Student: The starting antibody Fv covers a patch of helix, strand and loop on the Arf-GAP domain of Xenopus laevis Arf-GAP with GTPase, ANK repeat and PH domain-containing protein 1.

The target is ALALQSIRNLPGNSHCVDCDAQSPDWASLNLGALMCIECSGIHRNLGTHLSRVRSLDLDDWPPELIKVMSAIGNELANSVWEGSSQGHVKPCSESPREEKERWIRAKYEQRLFLSPLPCRD

The starting binder is VH: EVQLVESGAEVKKPGSSVKVSCKASGDTSSSLVISWVRQAPGQGLEWMGGIKISSGTTNYAQKFQGRVTITADESTSTAYMELSSLRSEDTAVYYCARLVSGDYDSDDNPAYLDVWGQGTTVTVSS VL: QSALTQPASVSGSLGQSVTISCTGSSSDVGRFGYVSWYQQHPGKAPNLMIYDNNRPSGVSNRFSGSKSGNTASLTISGLQAEDEADYYCSSLASKFRVVFGGGTKLTVL

Structure prediction before any mutation:
């Protein structure tokens, strides 16, 4: 209970990683991010290789999964995954599902919005 | 294998309360969520509310807010639904059902009501 | 608040296929990610038939689910007399809230 609340309190986790809906209750273990129920349904359609979805409310949370979620959070995840919108408009909570799906697939399947990798010298 | 067994049928007078129990048996997880769904004669299914047994966290349909109280006893894996200020339109079959999110090792992990109780008939008459 | 719309009744002949639709309003678009289907025979509790596009163990492969846009569909092929029942679609909303459609009575001719 307290450990799950600490996940909800991470920077960025008060809003869905993909549409900014308040109080997201679904997690992507692959991404270390929280999302609203509608976006979680879209993530399930991506496949577990891209996004493995778990409910904060419906599912068991062993300590190792809590550690994964505690290490990332939406702010850090989006510093990588939303480096540039590439002219696309990020959906909001009221956006039609089709707009959210187009954004989510572009973001995670096509990796269109990734931050450039730093050059090593 | 999970089974849900509800308490027996009830006949109630208007203005009184009814409390229906739902005991989960078998291999239940710590994330057991029980939903309460009613069905008036000849009518469809109507969600009333639900509870996560382990935390006691509840949520209620707006229609029933203020009249329904859902509680749980984690030690017996039992949920309870109490409906107060009964009226004749509350005559219905009251079901409990387990809400699950599916299998995490699968690409198809949607939430659904996989196990249902047998239903408790509540009759409200004068 | 939000409702799922199903036709009140559908019919089909033995051995044929029938499709039952379940359409969310525009206010339900964001919650329409978790659709399930339940079969209910008279006097019995509902029984899970489809969750999203999947069948639980023990459900005949004659039952299939699909969705497109705001509409989910249950298709029953090779209709049999025992398929005559009421069918409900359902969607999960946040905080384990469940929304049901109004139900569809299937008549097998």
């Amino acid at each position: 209970a307290l450990a799950l609340q600490s996940i909800r309190n991470l920077p960025g986790n008060s809003h869905c990683v993909d549409c900014d809906a308040q109080s997201p209750d679904w997690a992507s273990l692959n991404l270390g991010a929280l999302m609203c129920i509608e976006c979680s349904g879209i993530h399930r359609n991506l496949g577990t290789h891209l996004s493995r979805v778990r409910s904060l409310d419906l599912d068991d949370w062993p300590p190792e999964l809590i550690k994964v979620m505690s290490a990332i959070g939406n702010e850090l995840a989006n510093s990588v995954w939303e480096g540039s919108s590439q002219g696309h408009v990020k959906p909001c909570s009221e956006s039609p599902r089709e707009e959210k799906e187009r954004w989510i697939r572009a973001k995670y399947e096509q990796r269109l919005f990734l931050s450039p990798l730093p050059c090593r010298d | 294998e999970v089974q849900l067994v509800e308490s027996g049928a009830e006949v109630k007078k208007p203005g009184s309360s009814v409390k229906v129990s739902c005991k989960a048996s078998g291999d239940t997880s710590s994330s057991l969520v029980i939903s309460w769904v009613r069905q008036a004669p000849g009518q469809g299914l109507e969600w009333m509310g639900g509870i996560k047994i382990s935390s006691g966290t509840t949520n209620y349909a707006q229609k029933f807010q203020g009249r329904v109280t859902i509680t749980a006893d984690e030690s017996t894996s039992t949920a309870y639904m109490e409906l107060s200020s009964l009226r004749s339109e509350d005559t219905a079959v009251y079901y409990c059902a387990r809400l699950v999110s599916g299998d995490y090792d699968s690409d198809d992990n949607p939430a659904y009501l996989d196990v249902w109780g047998q239903g408790t008939t509540v009759t409200v008459s004068s | 608040q939000s409702a799922l719309t199903q036709p009140a009744s559908v019919s089909g002949s033995l051995g044929q296929s029938v499709t039952i639709s379940c359409t969310g309003s525009s206010s339900d678009v964001g919650r329409f990610g978790y659709v399930s289907w339940y079969q209910q025979h008279p006097g019995k509790a509902p029984n899970l038939m489809i969750y999203d596009n999947n069948r639980p163990s023990g459900v005949s492969n004659r039952f299939s689910g699909s969705k497109s846009g705001n509409t989910a569909s249950l298709t029953i092929s090779g209709l049999q007399a025992e398929d005559e029942a009421d069918y409900y679609c359902s969607s999960l909303a946040s905080k384990f809230r469940v929304v049901f459609g109004g139900g569809t009575k299937l008549t097998v001719l």

Tutor: The light chain covers target W26 and the helix around I37 and R44, while the heavy chain meets R52, R54 and the D57 to D60 loop. Binder residues carry H: or L:, target residues have no prefix, and numbering is sequential along each chain. Every structure, gain, loss and tie here is computed rather than measured.

Student: Would dropping H:D108N + L:G33D from the panel mean missing a better binder?

Tutor: Yes, it is predicted to bind better and becomes the reference, the design that later edits build on. Neither old residue has a steady contact. Now both make backbone hydrogen bonds to R44, and L:D33 also rests against G41 and forms a salt bridge with R97. Either edit could be responsible.

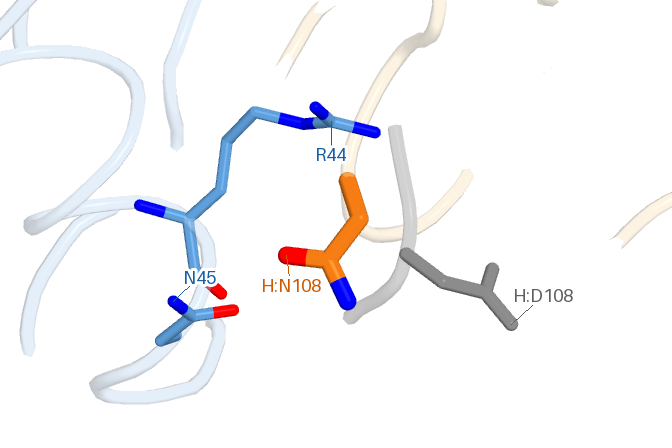
H:D108N near target R44 and N45, with the old side chain gray, the new one orange and target residues blue. Here and below, any dashes link polar atoms that lie close in one sampled model; some don't hold up in repeat predictions, and the text doesn't count them.

Student: Does L:D52Q reduce affinity?

Tutor: No, predicted affinity is about the same, so the reference stays. The salt bridge to R44 disappears, but the pose shifts and H:D105 pairs with R52, perhaps compensating.

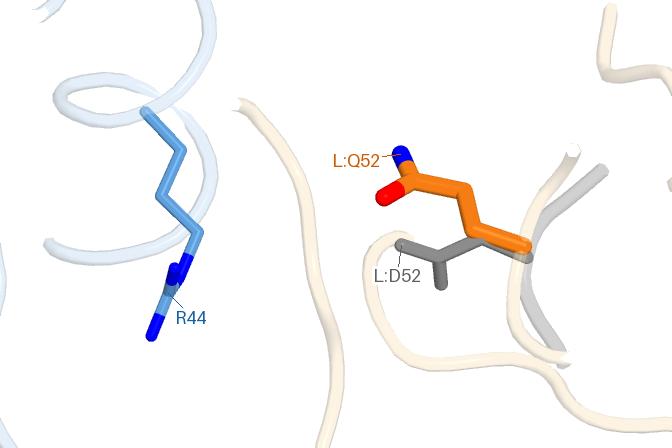
L:D52Q beside target R44.

Student: Is the H:P110L + L:D33G variant worse at binding than the reference?

Tutor: Yes, it is predicted to be worse. Leucine leans on R44, which proline only grazes, but glycine gives up the aspartate's hold on G41, R44 and R97, and the pose moves. That loss probably outweighs the added packing.

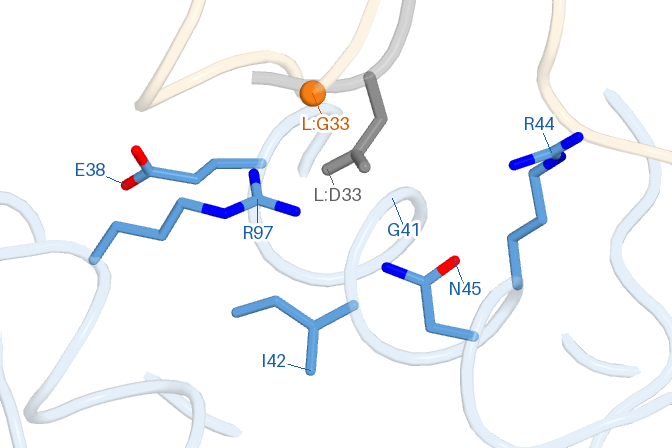
L:D33G among target residues including G41, R44 and R97.

Student: Evaluate L:S94W: better, worse or equivalent?

Tutor: Equivalent in predicted binding, so it isn't kept. Serine skims D25 and I37, and tryptophan, for all its bulk, only brushes I37.

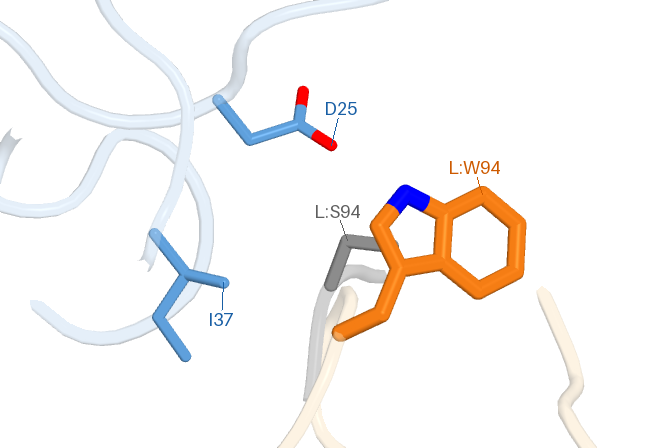
L:S94W with target D25 and I37.

Student: Does H:S106Q + L:K95R make a weaker binder?

Tutor: No, modelled binding hardly changes, and the reference stands. H:Q106 scarcely reaches R54. L:R95 trades a salt bridge with D25 for one with D57 and stays near the like-charged R8, plausibly an even exchange.

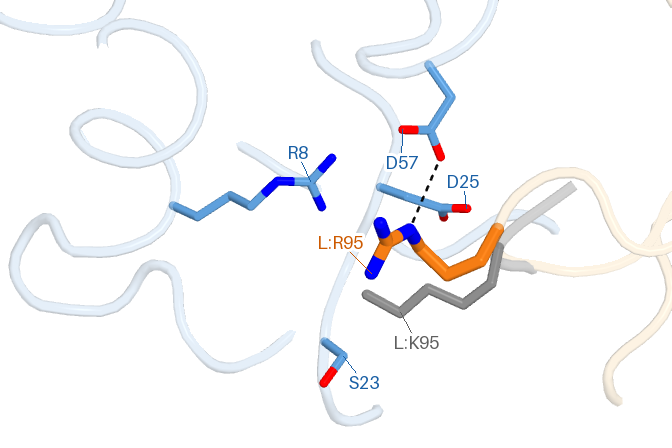
L:K95R with target R8, S23, D25 and D57.

Student: What does H:A111S + L:Y34R do to binding?

Tutor: It weakens predicted binding. L:Y34 lies against W26, I37 and R44 and hydrogen-bonds to S40. Arginine gains a bond to the I37 backbone but loses W26 and S40 and puts positive charge beside R44. That seems the likelier cause, since H:111 makes only glancing contact either way.

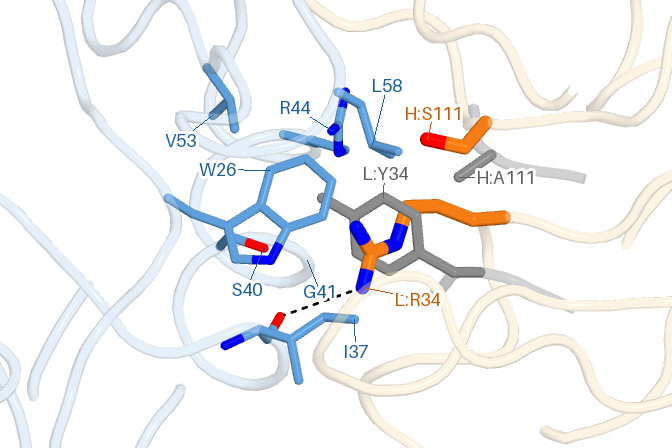
L:Y34R + H:A111S with target residues including W26, I37, S40, R44 and L58.

Student: If I skip H:N108D + H:A111G + L:D33G, do I miss a better binder?

Tutor: No, skip it; computed binding declines. The two reversions give up their R44 contacts and the R97 salt bridge, and the pose changes. H:111 still only grazes L58, so the reversions are the likelier cause.

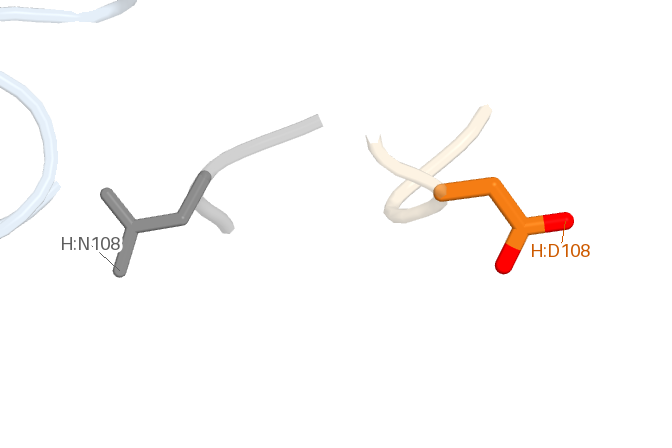
H:N108D, with the old binder laid onto the new pose and no target residue close enough to draw.

Student: Does H:Y104D + H:P110A + L:F32L lower affinity?

Tutor: No, it raises predicted affinity and becomes the reference. The contacts don't explain why. H:104 loses its backbone hydrogen bond to R54, H:110 still just brushes R44, and L:32 has no steady contact before or after.

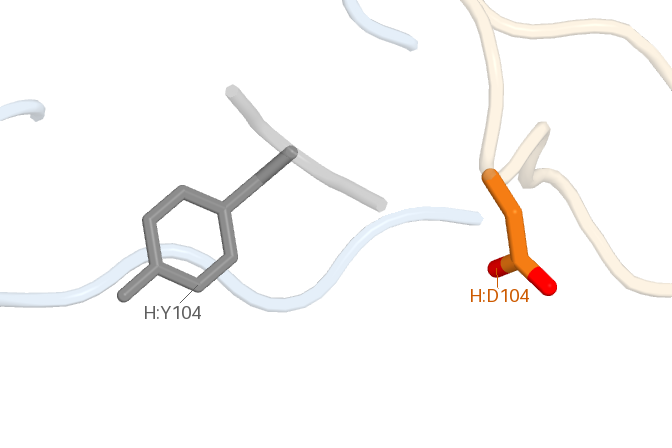
H:Y104D, with the old binder overlaid on the new pose and no target residue near enough to show.

Student: Does H:N109H + L:D33I + L:S94M bind worse than the reference?

Tutor: Yes, in the prediction. H:109 exchanges its hydrogen bond to D59 for contacts with R44, V53 and R54, while L:M94 only skims the surface. L:I33 settles against I37 and E38 but loses G41, R44 and R97. Nonpolar packing may be a poor substitute for that salt bridge.

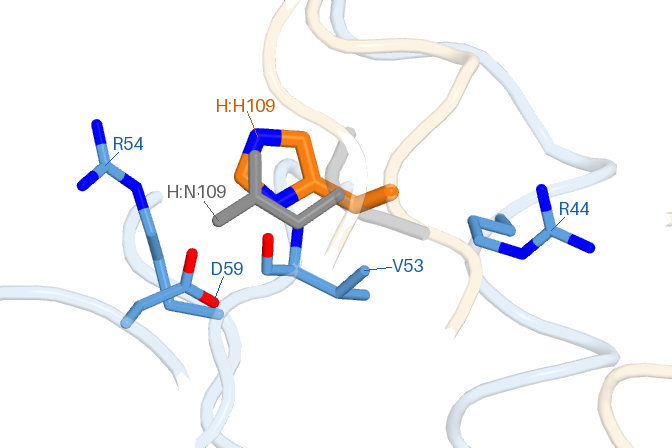
H:N109H with target R44, V53, R54 and D59.

Student: How does H:D107I + L:R31N + L:K95S rate: better, worse or equivalent?

Tutor: Equivalent in computed binding, so nothing carries forward. H:107 loses its salt bridge with R52, and L:31 its bridge with E38. L:S95 lets go of S23 but keeps the backbone bond to D25. H:D105 picks up R52, which may offset the losses.

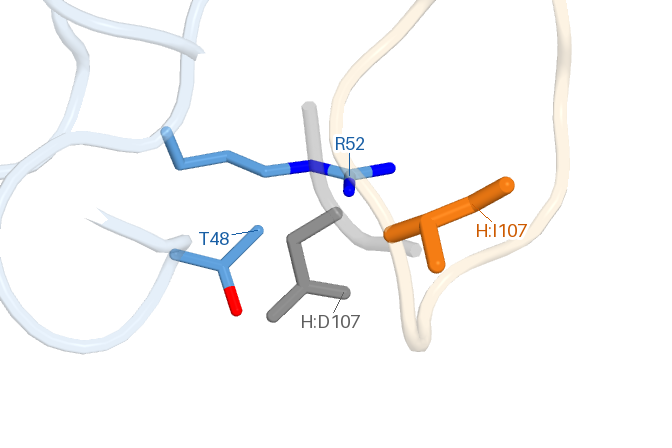
H:D107I near target T48 and R52, with the old binder laid onto the new pose.

Student: Is the binder weaker with H:S29H + L:R31K?

Tutor: No, expected binding is comparable, and the reference stays. H:29 only grazes D60 either way. Lysine preserves the E38 salt bridge, though near the positive K100. Elsewhere L:D33 loses contacts while H:D103 pairs with R54, possibly balancing out.

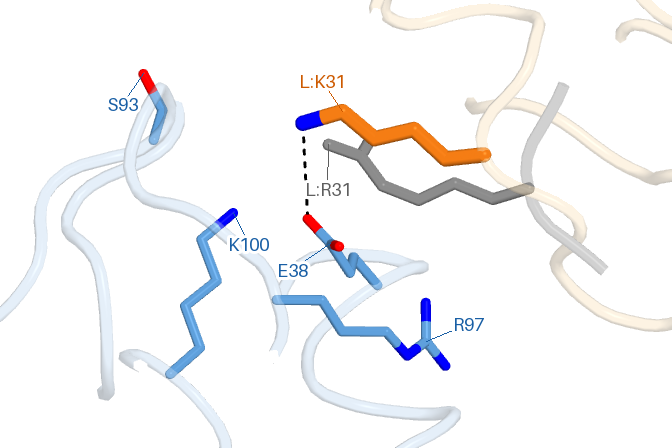
L:R31K with target E38, S93, R97 and K100.

Student: What happens to binding with H:S101T + H:N108D + L:D33G?

Tutor: It is predicted to fall sharply. Threonine retains serine's contacts with L58 and D59, so suspicion falls on the reversions. H:N108 by now touches R44, T48 and V53, and aspartate holds none of them. L:G33 again forfeits the bonds to R44 and R97.

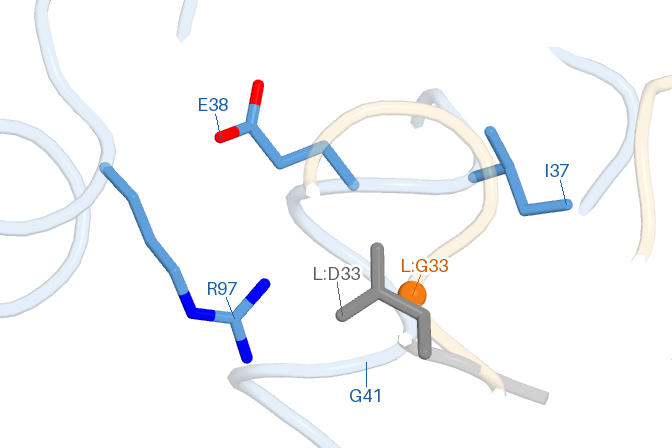
L:D33G with target I37, E38, G41 and R97.

Student: Would leaving out L:K95N mean missing a better binder?

Tutor: Yes, keep it as the new reference, though the predicted gain is slight. Asparagine retains the backbone hydrogen bond to D25 and loses the bond to S23. No new contact accounts for the improvement.

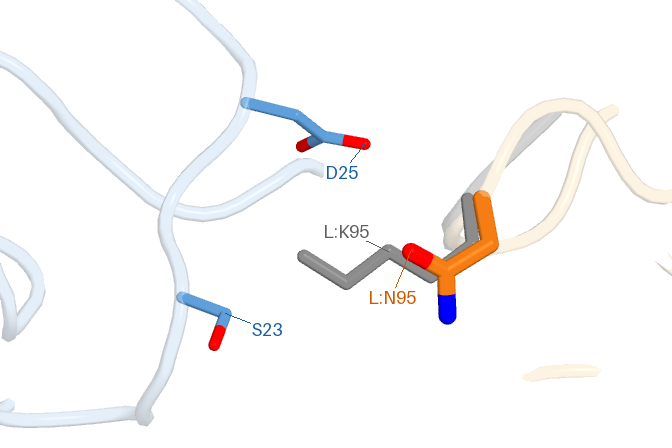
L:K95N beside target S23 and D25.

Student: Does H:S31R reduce affinity?

Tutor: Yes, predicted affinity drops. Arginine gains a salt bridge with D60 but loses serine's packing and hydrogen bond with L58. H:K52 also loses its bonds to the L56 and D57 backbone, suggesting that bulk disturbs the fit along this loop.

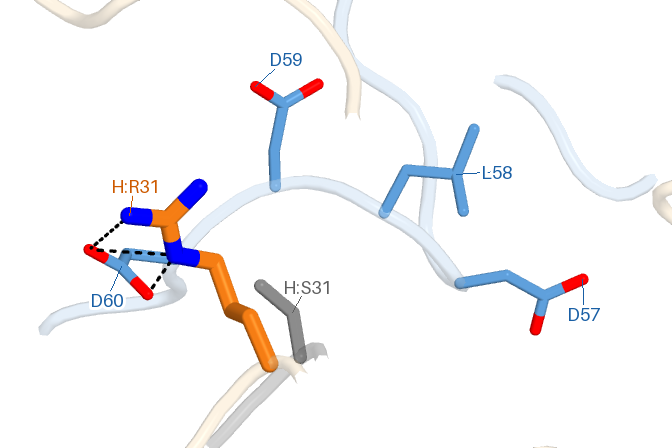
H:S31R against target D57, L58, D59 and D60.

Student: Is H:S101R + L:L32F + L:N95K worse than the reference?

Tutor: Yes, modelled binding is worse. H:R101 reaches W26 and V53 and forms a salt bridge with D59, L:K95 pairs with D25, and L:F32 brushes R97. However, H:S31 and H:K52 lose bonds to the L58 and L56 backbone. Arginine may crowd the loop, but this variant also undoes the slightly favorable L:K95N.

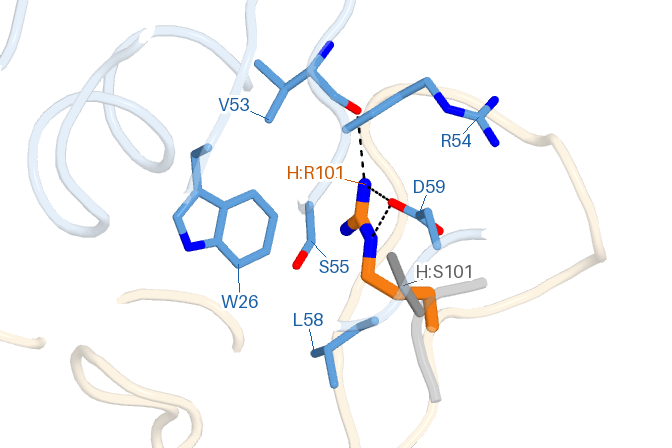
H:S101R with target residues including W26, V53, L58 and D59.

Student: Evaluate H:S31Y: better, worse or equivalent?

Tutor: A worse binder, by prediction. Tyrosine keeps a hydrogen bond to D60 but, like arginine, loses the L58 contacts, and H:K52 again loses L56. Two chemically different large residues each do worse alone, which suggests serine's small size matters.

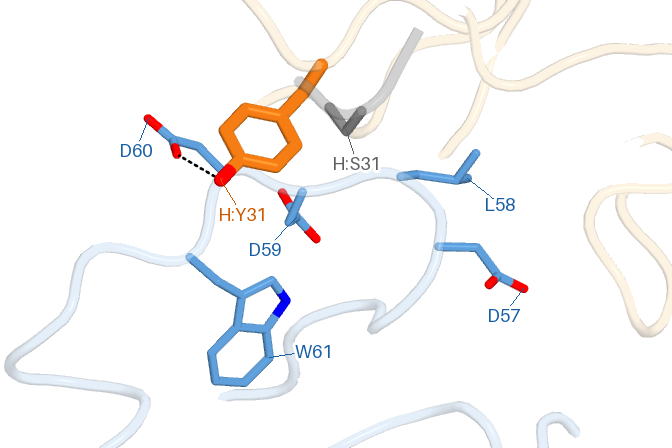
H:S31Y alongside target D57 through W61.

Student: Which design comes out best overall?

Tutor: The one carrying H:Y104D + H:D108N + H:P110A + L:F32L + L:G33D + L:K95N. It is predicted to bind far better than the start, with a confidently modelled interface.

Its sequence is VH: EVQLVESGAEVKKPGSSVKVSCKASGDTSSSLVISWVRQAPGQGLEWMGGIKISSGTTNYAQKFQGRVTITADESTSTAYMELSSLRSEDTAVYYCARLVSGDDDSDNNAAYLDVWGQGTTVTVSS VL: QSALTQPASVSGSLGQSVTISCTGSSSDVGRLDYVSWYQQHPGKAPNLMIYDNNRPSGVSNRFSGSKSGNTASLTISGLQAEDEADYYCSSLASNFRVVFGGGTKLTVL

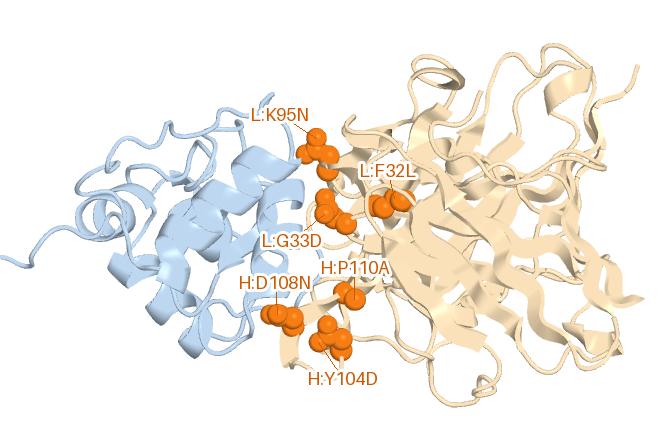
The whole final complex, with the target pale blue, the binder pale orange and side chains that differ from the start as orange spheres.

Student: So what does this target want from a binder?

Tutor: Around the helix, the predictions favor an aspartate at L:33 to pair with R97, a neutral amide at H:108 against R44, T48 and V53, and a tyrosine at L:34 to cover W26 and I37 while bonding to S40. All three preferences are inferred from combined edits.

Along the acidic loop, they favor a small polar side chain at H:31, and perhaps H:101. There H:V33 and H:L99 supply nonpolar contact with L58, and H:K52 bonds to the L56 and D57 backbone. At L:95, asparagine is slightly preferred to lysine.

They argue against removing the L:33 acid, placing arginine at L:34 beside R44, or adding bulk at H:31, even when it brings a new salt bridge.